# Between a strand and a loop: a minibinder against an HhH-GPD domain protein

The binder here covers a surface made of three pieces of the target's chain. One is the strand at the start of the chain, Q2 to W5, with M1 just before it. The second is a mostly nonpolar loop, F194 to S199, and the third is the helical stretch after it, where A202, N207, Y208 and F211 sit. The target is a bacterial HhH-GPD domain-containing protein, and the binder is a 66-residue minibinder.

Everything below is computed, not measured: the structures are models, and each verdict on binding comes from how a structure prediction model judged the interface. Whether any of these designs binds in reality is unknown.

Target sequence: MQIEWKVDSNDIRKIKDFIDQLKNNPFVQDREKRNLGGNCFEITKENVWRVLVGCLLTTQQRSGPESNVSRLLQTNPFLLSYETCRSEHDVEGFSLKTLSDFGGIRRTNSIAKEINANLSRLEKGLWTDLLTRLKQLDKNTSPDLEREAADFIDNRLQGFGPKQSRNFLQWLGLTRYEIPIDSRITKWLNKFGFPLVLSAGALGDKNYYQFVSDGIQQLCSASDIYPCILDAAIFASFDGDSWTTDNVGY

Starting binder sequence: PTTITFTPRADGVIITIDLDLTGYPTLEERAEASIRAARAALSAAEEIERRLGLDVTIIVQGREAR

Predicted structure:
């Protein structure tokens, strides 16, 4: 199923003006380089695992550049790296202790369970399927291939719904069309004039999520804008944080 | 009132939502009414696709009818 949005010349002018105002923002420039310019992450177990854990950490908690989540993700070596986690006898217990000791991280019990469950799934054969799909997407992407990859992630990784599955792919630089939709995007679309009045609370429903995503892609296609750029611009327009080229990469 | 109509095509079905948000003064109330309409149309679309193998297009009208 799909939405039909009749995007007119006024809509196109409005979105182009919006993007022009934000084109020099470091967050938007990073998105352009990573997702359009081919500067995506190398598809390795370490890089993929780091992004997987990052997605779990950013669920339902603050993740701006000075957040506790951001500080944890910037630890060197990464406290919850793939090599560290796979070497632990009790991954759930280790993860819980690491998150608790770091401080200021919410949902530590849930995140620790998700880390353990996902590591188990990956080590029991999912790595091969996941890496093969990610490398295929890295070579050649389209709206349909991105959605299929997002559905694969959603169905196989614990803690990954429609939004975080797309956040995962976008963070790796693998997507242009399928974006992580949240309350910022629904608020922006409501103000912009999306055909329905949207609610972020309904985005957990896969059909509703995909319906909204289809509408975004129609607006962007009509306007010669990539959805990944619109996502970054919307995020930047709501964000009061001081992003730099050094801290926009997660 | 909000209405949902079904229009058969040779290769699919069009579901048209004629959205009527009169009587919903707040954004939250308008969003809730829109969600009810969208969920009804999406549920119907899923059933049509599953049972009949037909493609479904959803058209929304009436939001700017003021």
């Amino acid at each position: 199923m799909q939405i039909e949005w009749k995007v007119d010349s006024n809509d196109i002018r409005k979105i182009k003006d919006f993007i022009d105002q934000l084109k020099n923002n470091p967050f938007v420039q990073d998105r352009e380089k990573r997702n359009l310019g081919g500067n995506c992450f190398e598809i390795t177990k370490e890089n993929v695992w780091r992004v997987l854990v990052g997605c779990l950490l950013t669920t339902q908690q603050r993740s701006g550049p000075e957040s506790n989540v951001s500080r944890l993700l910037q630890t060197n070596p990464f406290l919850l790296s793939y090599e560290t986690c796979r070497s632990e006898h009790d991954v759930e217990g280790f993860s819980l202790k690491t998150l608790s000791d770091f401080g200021g991280i919410r949902r530590t019990n849930s995140i620790a369970k998700e880390i353990n469950a996902n590591l188990s799934r990956l080590e029991k054969g999912l790595w091969t399927d996941l890496l093969t799909r990610l490398k295929q997407l890295d070579k050649n992407t389209s709206p349909d291939l991105e959605r299929e990859a997002a559905d694969f992630i959603d169905n196989r990784l614990q803690g990954f719904g429609p939004k975080q599955s797309r956040n995962f792919l976008q963070w790796l630089g693998l997507t242009r069309y399928e974006i992580p939709i949240d309350s910022r995007i629904t608020k922006w679309l409501n103000k912009f004039g999306f055909p329905l009045v949207l609610s972020a609370g309904a985005l957990g429903d896969k059909n509703y999520y995909q319906f909204v995503s289809d509408g975004i892609q129609q607006l962007c296609s009509a306007s010669d804008i990539y959805p990944c750029i619109l996502d970054a611009a919307i995020f930047a327009s709501f964000d009061g944080d001081s992003w730099t080229t050094d801290n926009v990469g997660y | 009132p909000t209405t949902i109509t079904f229009t058969p095509r040779a290769d699919g079905v069009i579901i048209t939502i004629d959205l009527d948000l009169t009587g919903y003064p707040t954004l939250e109330e308008r969003a809730e009414a829109s969600i009810r309409a969208a969920r009804a149309a999406l549920s119907a679309a899923e059933e049509i696709e599953r049972r009949l193998g037909l493609d479904v297009t959803i058209i929304v009208q009436g939001r700017e009818a003021r």

In the starting model, the binder's strand 3 (V56 to V60) pairs with the target's first strand through backbone hydrogen bonds. Its helix 1 lies over the loop and the helical stretch: S34 meets L196 and V197, I35 meets S199 and A202, and L42 reaches M1, N207, Y208 and F211. In the binder's last loop, R63 hydrogen-bonds to the target's backbone at N190, F194 and L196. Each step below changes one or two binder residues in the working design, the best found up to that point.

## Step 1: R30K + R66L

R30, on helix 1, only grazes the target's V197. R66, the binder's last residue, has no steady partner. The substitutions put lysine at 30 and leucine at 66.

The pair is favored by the calculation, and both substitutions are carried forward. K30 has the same slight contact with V197 as before, while L66 now rests against N190 and V197. A likely reason is that leucine, being nonpolar, suits V197 better than a charged arginine does, though the two changes were not tested apart.

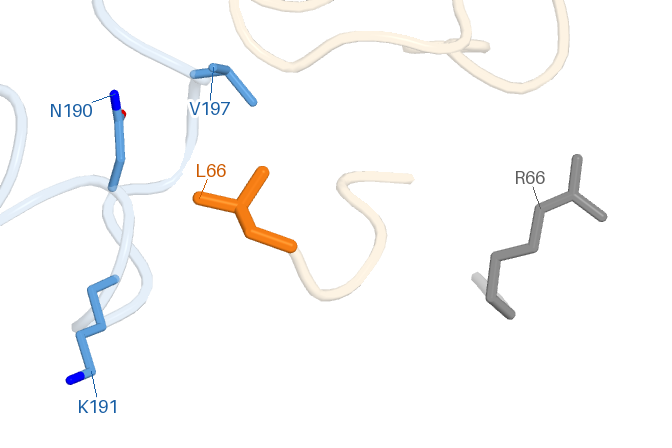
Close-up of R66L, with the old side chain in gray, the new one in orange and target residues N190, K191 and V197 in blue. In every panel, a dashed line is a polar contact in that particular model; some don't hold up in repeat predictions, and the text doesn't count them.

## Step 2: I35F + E64T

I35 sits on helix 1 against the target's S199, A202 and Y208. E64, in the last loop, touches nothing steadily. Phenylalanine replaces the first and threonine the second.

By the model, this version is much more likely to bind, and it becomes the working design. F35 keeps A202 and Y208 and trades S199 for D205. T64 is as idle as E64 was. Nearby, L27 and K30 now pack against V197, while R63 lets go of L196 and V197. The larger aromatic ring probably offers Y208 more surface, but the model does not separate its effect from that of E64T.

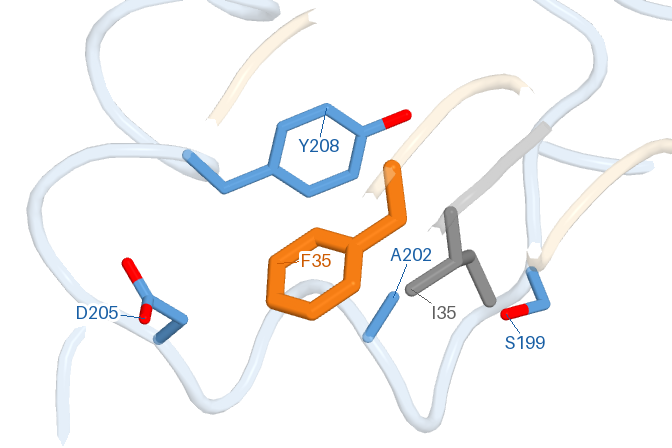
Close-up of I35F, with target residues S199, A202, D205 and Y208.

## Step 3: F35R + V56D

This step places arginine at 35, where phenylalanine meets A202, D205 and Y208, and aspartate at 56. V56 is on strand 3, where its backbone hydrogen-bonds with the target's Q2.

The double change is strongly disfavored by the calculation, so the working design stands. The model no longer places the binder with confidence, which leaves no new contacts to compare. Plausibly, a charged side chain at 35 is a poor substitute for a ring lying against A202 and Y208. How much V56D adds is unknown.

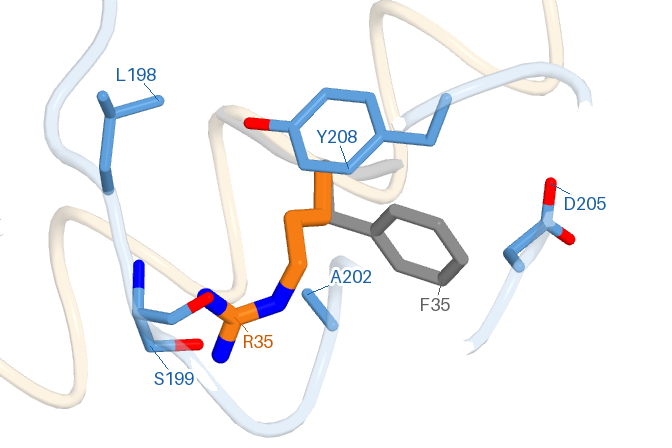
Close-up of F35R laid onto the earlier pose, with target residues L198, S199, A202, D205 and Y208.

## Step 4: V56I

Position 56 is changed alone this time, from valine to isoleucine. The valine's listed contact is the backbone pairing with Q2.

The calculation sees essentially no difference, and V56 is kept. I56 makes the same backbone hydrogen bonds with Q2. That fits a position where the backbone does the work and one nonpolar side chain can stand in for a similar one.

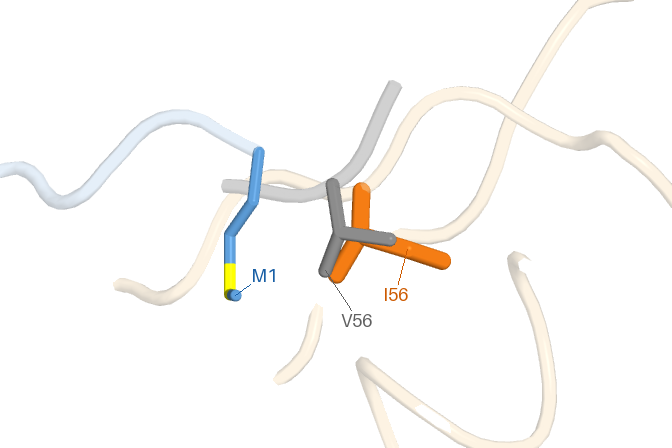
Close-up of V56I, with target residue M1.

## Step 5: S34L + T57H

S34, on helix 1, packs on L196, and its side chain hydrogen-bonds to the backbone of V197. T57, on strand 3, lightly touches Q2 and E4. Leucine and histidine take their places.

The model rates this version far less likely to bind, and neither substitution is kept. Its pose is too uncertain to read contacts from. One likely factor is that leucine cannot make serine's hydrogen bond, but T57H may share the blame.

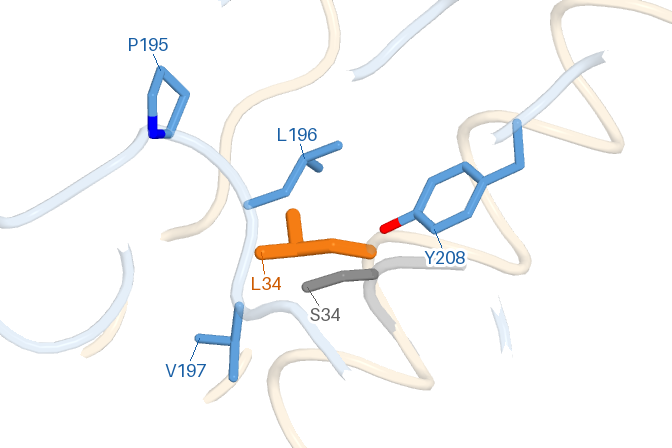
Close-up of S34L laid onto the earlier pose, with target residues P195, L196, V197 and Y208.

## Step 6: A31W + L66S

A31 is a small helix 1 residue resting on V197, and L66 packs on N190 and V197. The substitutions enlarge the first to tryptophan and shrink the second to serine.

Predicted binding falls sharply, and the working design is unchanged. Again the binder cannot be placed confidently. Tryptophan may simply be too bulky where alanine sits close to the loop, while serine gives up leucine's nonpolar surface; the result cannot be divided between them.

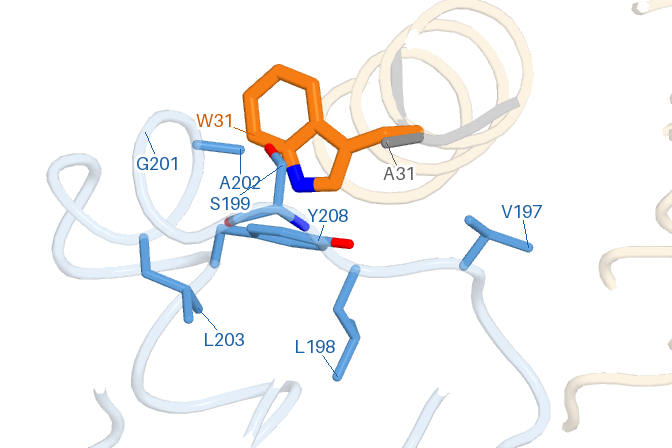
Close-up of A31W laid onto the earlier pose, with target residues V197, L198, S199, G201, A202, L203 and Y208.

## Step 7: K30Y + V56L

K30 now packs on V197, and V56 still pairs with Q2 through its backbone. Tyrosine goes in at 30 and leucine at 56.

This combination is heavily disfavored by the calculation and is dropped. Yet both residues keep their listed contacts. The changes lie elsewhere: S34 loses its hydrogen bond to V197's backbone, L19 leaves L196 and A38 leaves Y208, while D55 gains a hydrogen bond to M1's backbone. These shifts do not fully explain so large a drop, and the two substitutions remain entangled.

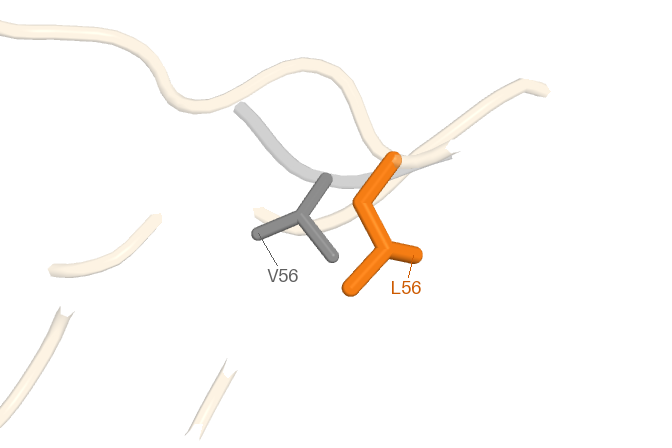
Close-up of V56L, where no target residue is near enough to be drawn.

## Step 8: V56K + R63Y

Here lysine replaces V56, the strand residue paired with Q2, and tyrosine replaces R63. That arginine packs on G193 and P195 and hydrogen-bonds to the backbone of G193.

By the model, the result is much less likely to bind, and the working design holds. K56 has no steady contact, so its pairing with Q2 is gone, and Y63 only brushes K6 and P195. I58 also loses F211 and its pairing with E4. Tyrosine seems to give up arginine's hydrogen bond without finding firm packing in return, though V56K could matter as much.

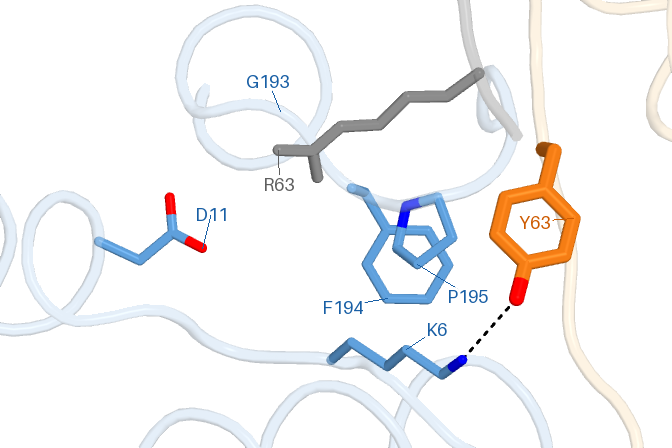
Close-up of R63Y, with target residues K6, D11, G193, F194 and P195.

## Step 9: L19F

L19 lies in a binder loop and packs on the target's L196. It becomes phenylalanine, with nothing else altered.

The calculation favors the change, and F19 joins the working design. It now packs on P195 as well as L196, and L21 picks up L196 too. I58 swaps F211 for I3, and L66 drops V197 but keeps N190. A larger aromatic side chain probably covers more of this nonpolar loop, and here the gain belongs to a single substitution.

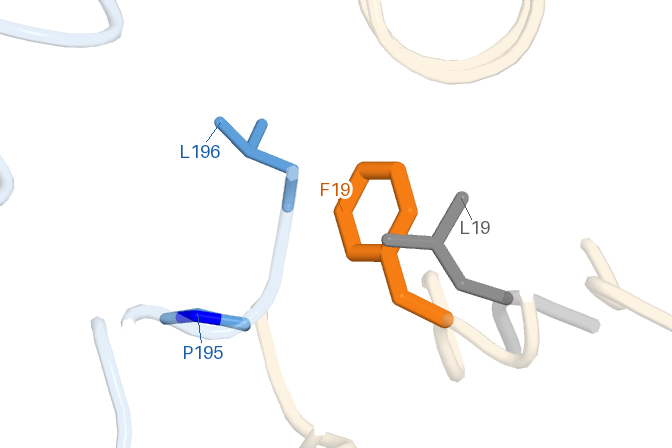
Close-up of L19F, with target residues P195 and L196.

## Step 10: R63E + L66Q

In the current model, R63 forms a salt bridge with the target's D11 and hydrogen-bonds to the backbone of K6. L66 packs on N190. Glutamate and glutamine replace them.

The pair is disfavored, and the working design stays put. E63 barely meets P195, and Q66 has no steady contact. Reversing the charge at 63 sets like against like near D11, a probable cause, with the loss of L66's packing a possible second.

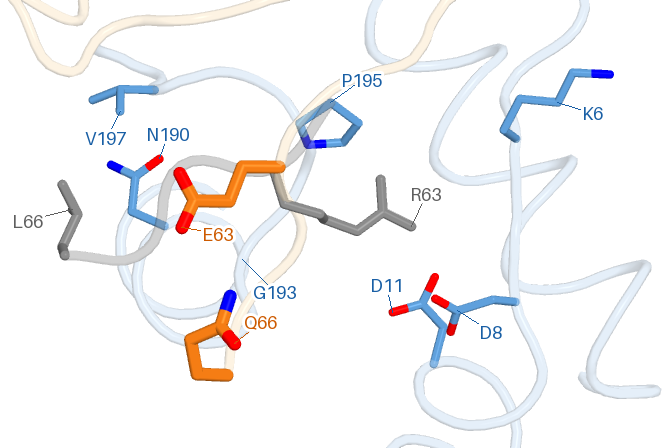
Close-up of R63E and L66Q, with target residues K6, D8, D11, N190, G193, P195 and V197.

## Step 11: A37M

A37 is on helix 1 but has no steady contact with the target. Methionine is much larger.

The prediction hardly moves, and A37 stays. M37 finds no steady contact either, so the extra side chain appears to bring nothing to the interface.

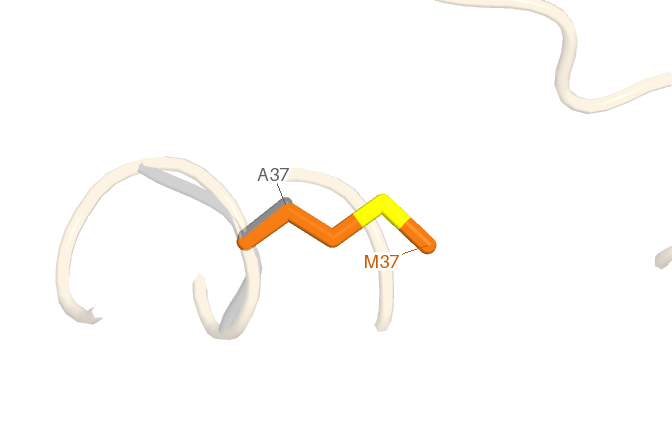
Close-up of A37M, where no target residue is near enough to be drawn.

## Step 12: E49R

E49, further along helix 1, packs on M1 and hydrogen-bonds to its backbone. Arginine reverses the charge.

The two versions come out about level, and E49 is retained. R49 still packs on M1 but loses the hydrogen bond, and A45 no longer packs there. Perhaps the packing that arginine's long side chain preserves is enough to offset the loss.

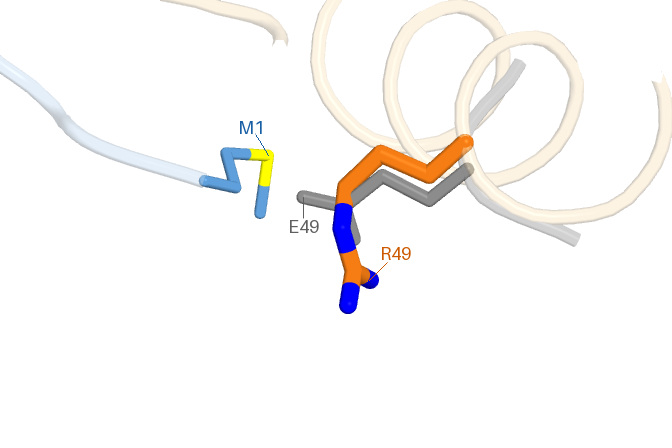
Close-up of E49R, with target residue M1.

## Step 13: K30L + L66S

K30 packs on V197 and L66 on N190. This step makes position 30 nonpolar and position 66 small and polar.

The model considers this version far less likely to bind, so both changes are discarded. L30 still packs on V197, but S66 touches nothing steadily. S34 loses its hydrogen bond to V197's backbone, as it did with K30Y, and L21 and L27 lose contacts with the loop. Serine is probably too small and polar to replace leucine, but K30L is not cleared.

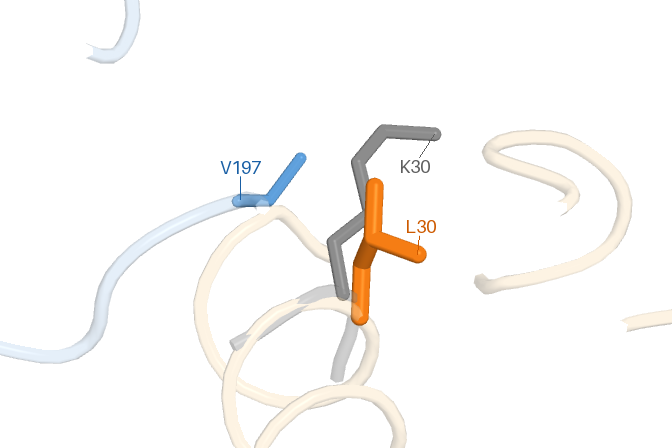
Close-up of K30L, with target residue V197.

## Step 14: I17A + F19L

I17, on strand 2, lightly touches F211, while F19 packs on P195 and L196. The first is cut back to alanine, and the second returns to leucine.

Together they are strongly disfavored by the calculation, and the working design remains. L19 still reaches P195 and L196, but A17 has no steady contact and L21 loses L196. The smaller nonpolar surface at both positions is a reasonable explanation. Step 9 already showed leucine to be the weaker choice at 19, in the model's view; I17A's own share is unresolved.

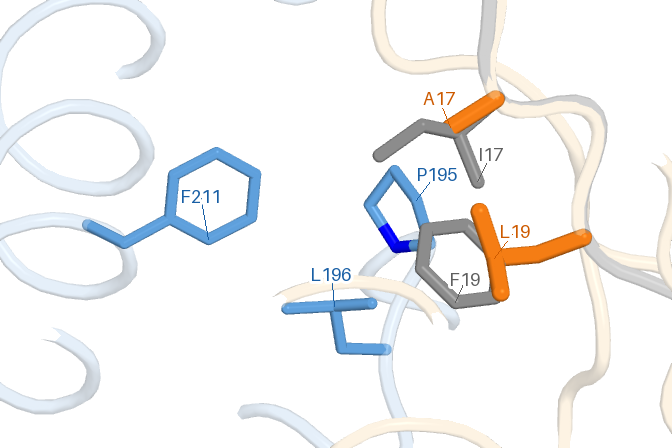
Close-up of F19L and I17A, with target residues P195, L196 and F211.

## Step 15: L21F + L42I

L21 packs on L196 and V197 from its loop. L42, on helix 1, packs on M1, N207 and F211. Phenylalanine and isoleucine are the replacements.

Predicted binding is worse, and neither is adopted. F21 has the same partners as L21, but I42 keeps only F211, and I58 leaves I3. Isoleucine is as nonpolar as leucine but differently shaped, which may be why it misses M1 and N207.

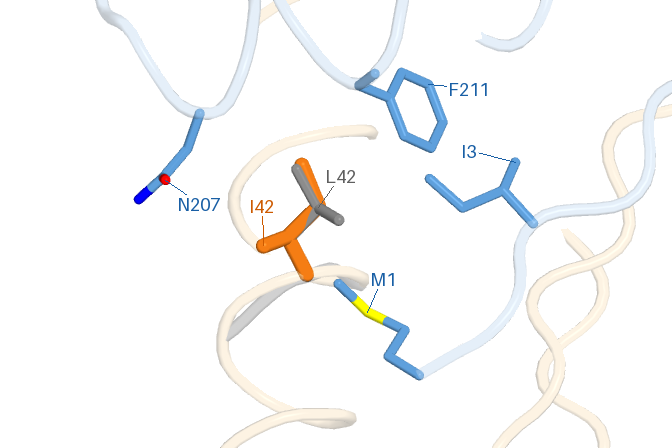
Close-up of L42I, with target residues M1, I3, N207 and F211.

## Step 16: F35W + T64I

F35 packs on A202, D205 and Y208, and T64 lightly touches G193, F194 and P195. Tryptophan and isoleucine come in.

The calculation marks this version down severely, and F35 and T64 remain. W35 holds on to Y208 but exchanges A202 and D205 for N207 and F211. I64 gains packing on P195 and V197, while L21 loses L196. Tryptophan may be too large for the place phenylalanine fills, although I64's part is not separated.

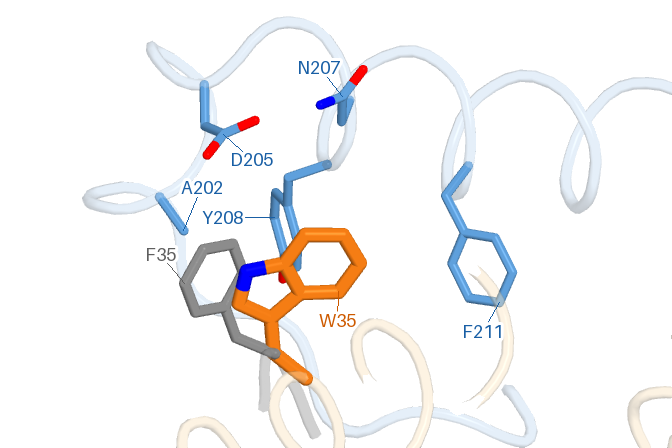
Close-up of F35W, with target residues A202, D205, N207, Y208 and F211.

## Step 17: E46T + R63M

E46 lightly touches M1 and N207 from helix 1. R63 holds its salt bridge with D11 and its hydrogen bond to K6's backbone. Threonine and methionine replace them.

The prediction is practically unchanged, and the working design is not replaced. T46 only grazes M1. M63 gives up both polar contacts but packs on W5, F194, P195 and L219. R39 also loses a salt bridge with D205. Methionine's nonpolar packing may compensate for the lost charge.

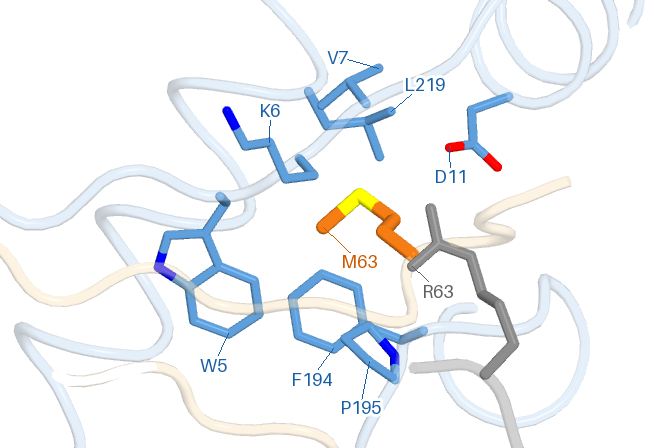
Close-up of R63M, with target residues W5, K6, V7, D11, F194, P195 and L219.

## The final design

The best design is the one reached at step 9, carrying L19F, R30K, I35F, E64T and R66L. The model rates it far more likely to bind than the start, with a confident interface.

Final binder sequence: PTTITFTPRADGVIITIDFDLTGYPTLEEKAEASFRAARAALSAAEEIERRLGLDVTIIVQGRTAL

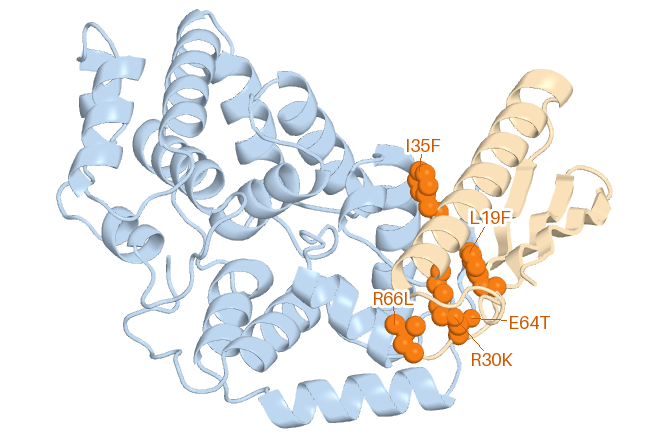
The whole final complex, with the target in pale blue, the binder in pale orange and the side chains that differ from the start as orange spheres.

## What this target wants from a binder

The predictions favor nonpolar side chains over the target's P195 to V197 loop. Phenylalanine at 19 is the clearest case, since it was tested alone. L21, L27 and A31 cover the same loop, and S34 adds a hydrogen bond to V197's backbone. Lysine at 30 is the safer choice, as both versions that replaced it fared much worse, though always with a second change.

Against A202, D205 and Y208, position 35 appears to want phenylalanine: isoleucine, arginine and tryptophan all sat in lower-ranked versions, each alongside another substitution. Leucine at 42 looks worth keeping for M1, N207 and F211.

On strand 3, the backbone pairing with the target's first strand is the thing to protect. Valine or isoleucine serves at 56, while the versions with aspartate or lysine there did badly. At 63, arginine suits D11, and methionine seems tolerated because it packs; glutamate and tyrosine are better avoided. Leucine at 66 is preferable to serine or glutamine, with the caution that it was never tested alone. Positions 37 and 49 leave more freedom, at least for the single changes tried.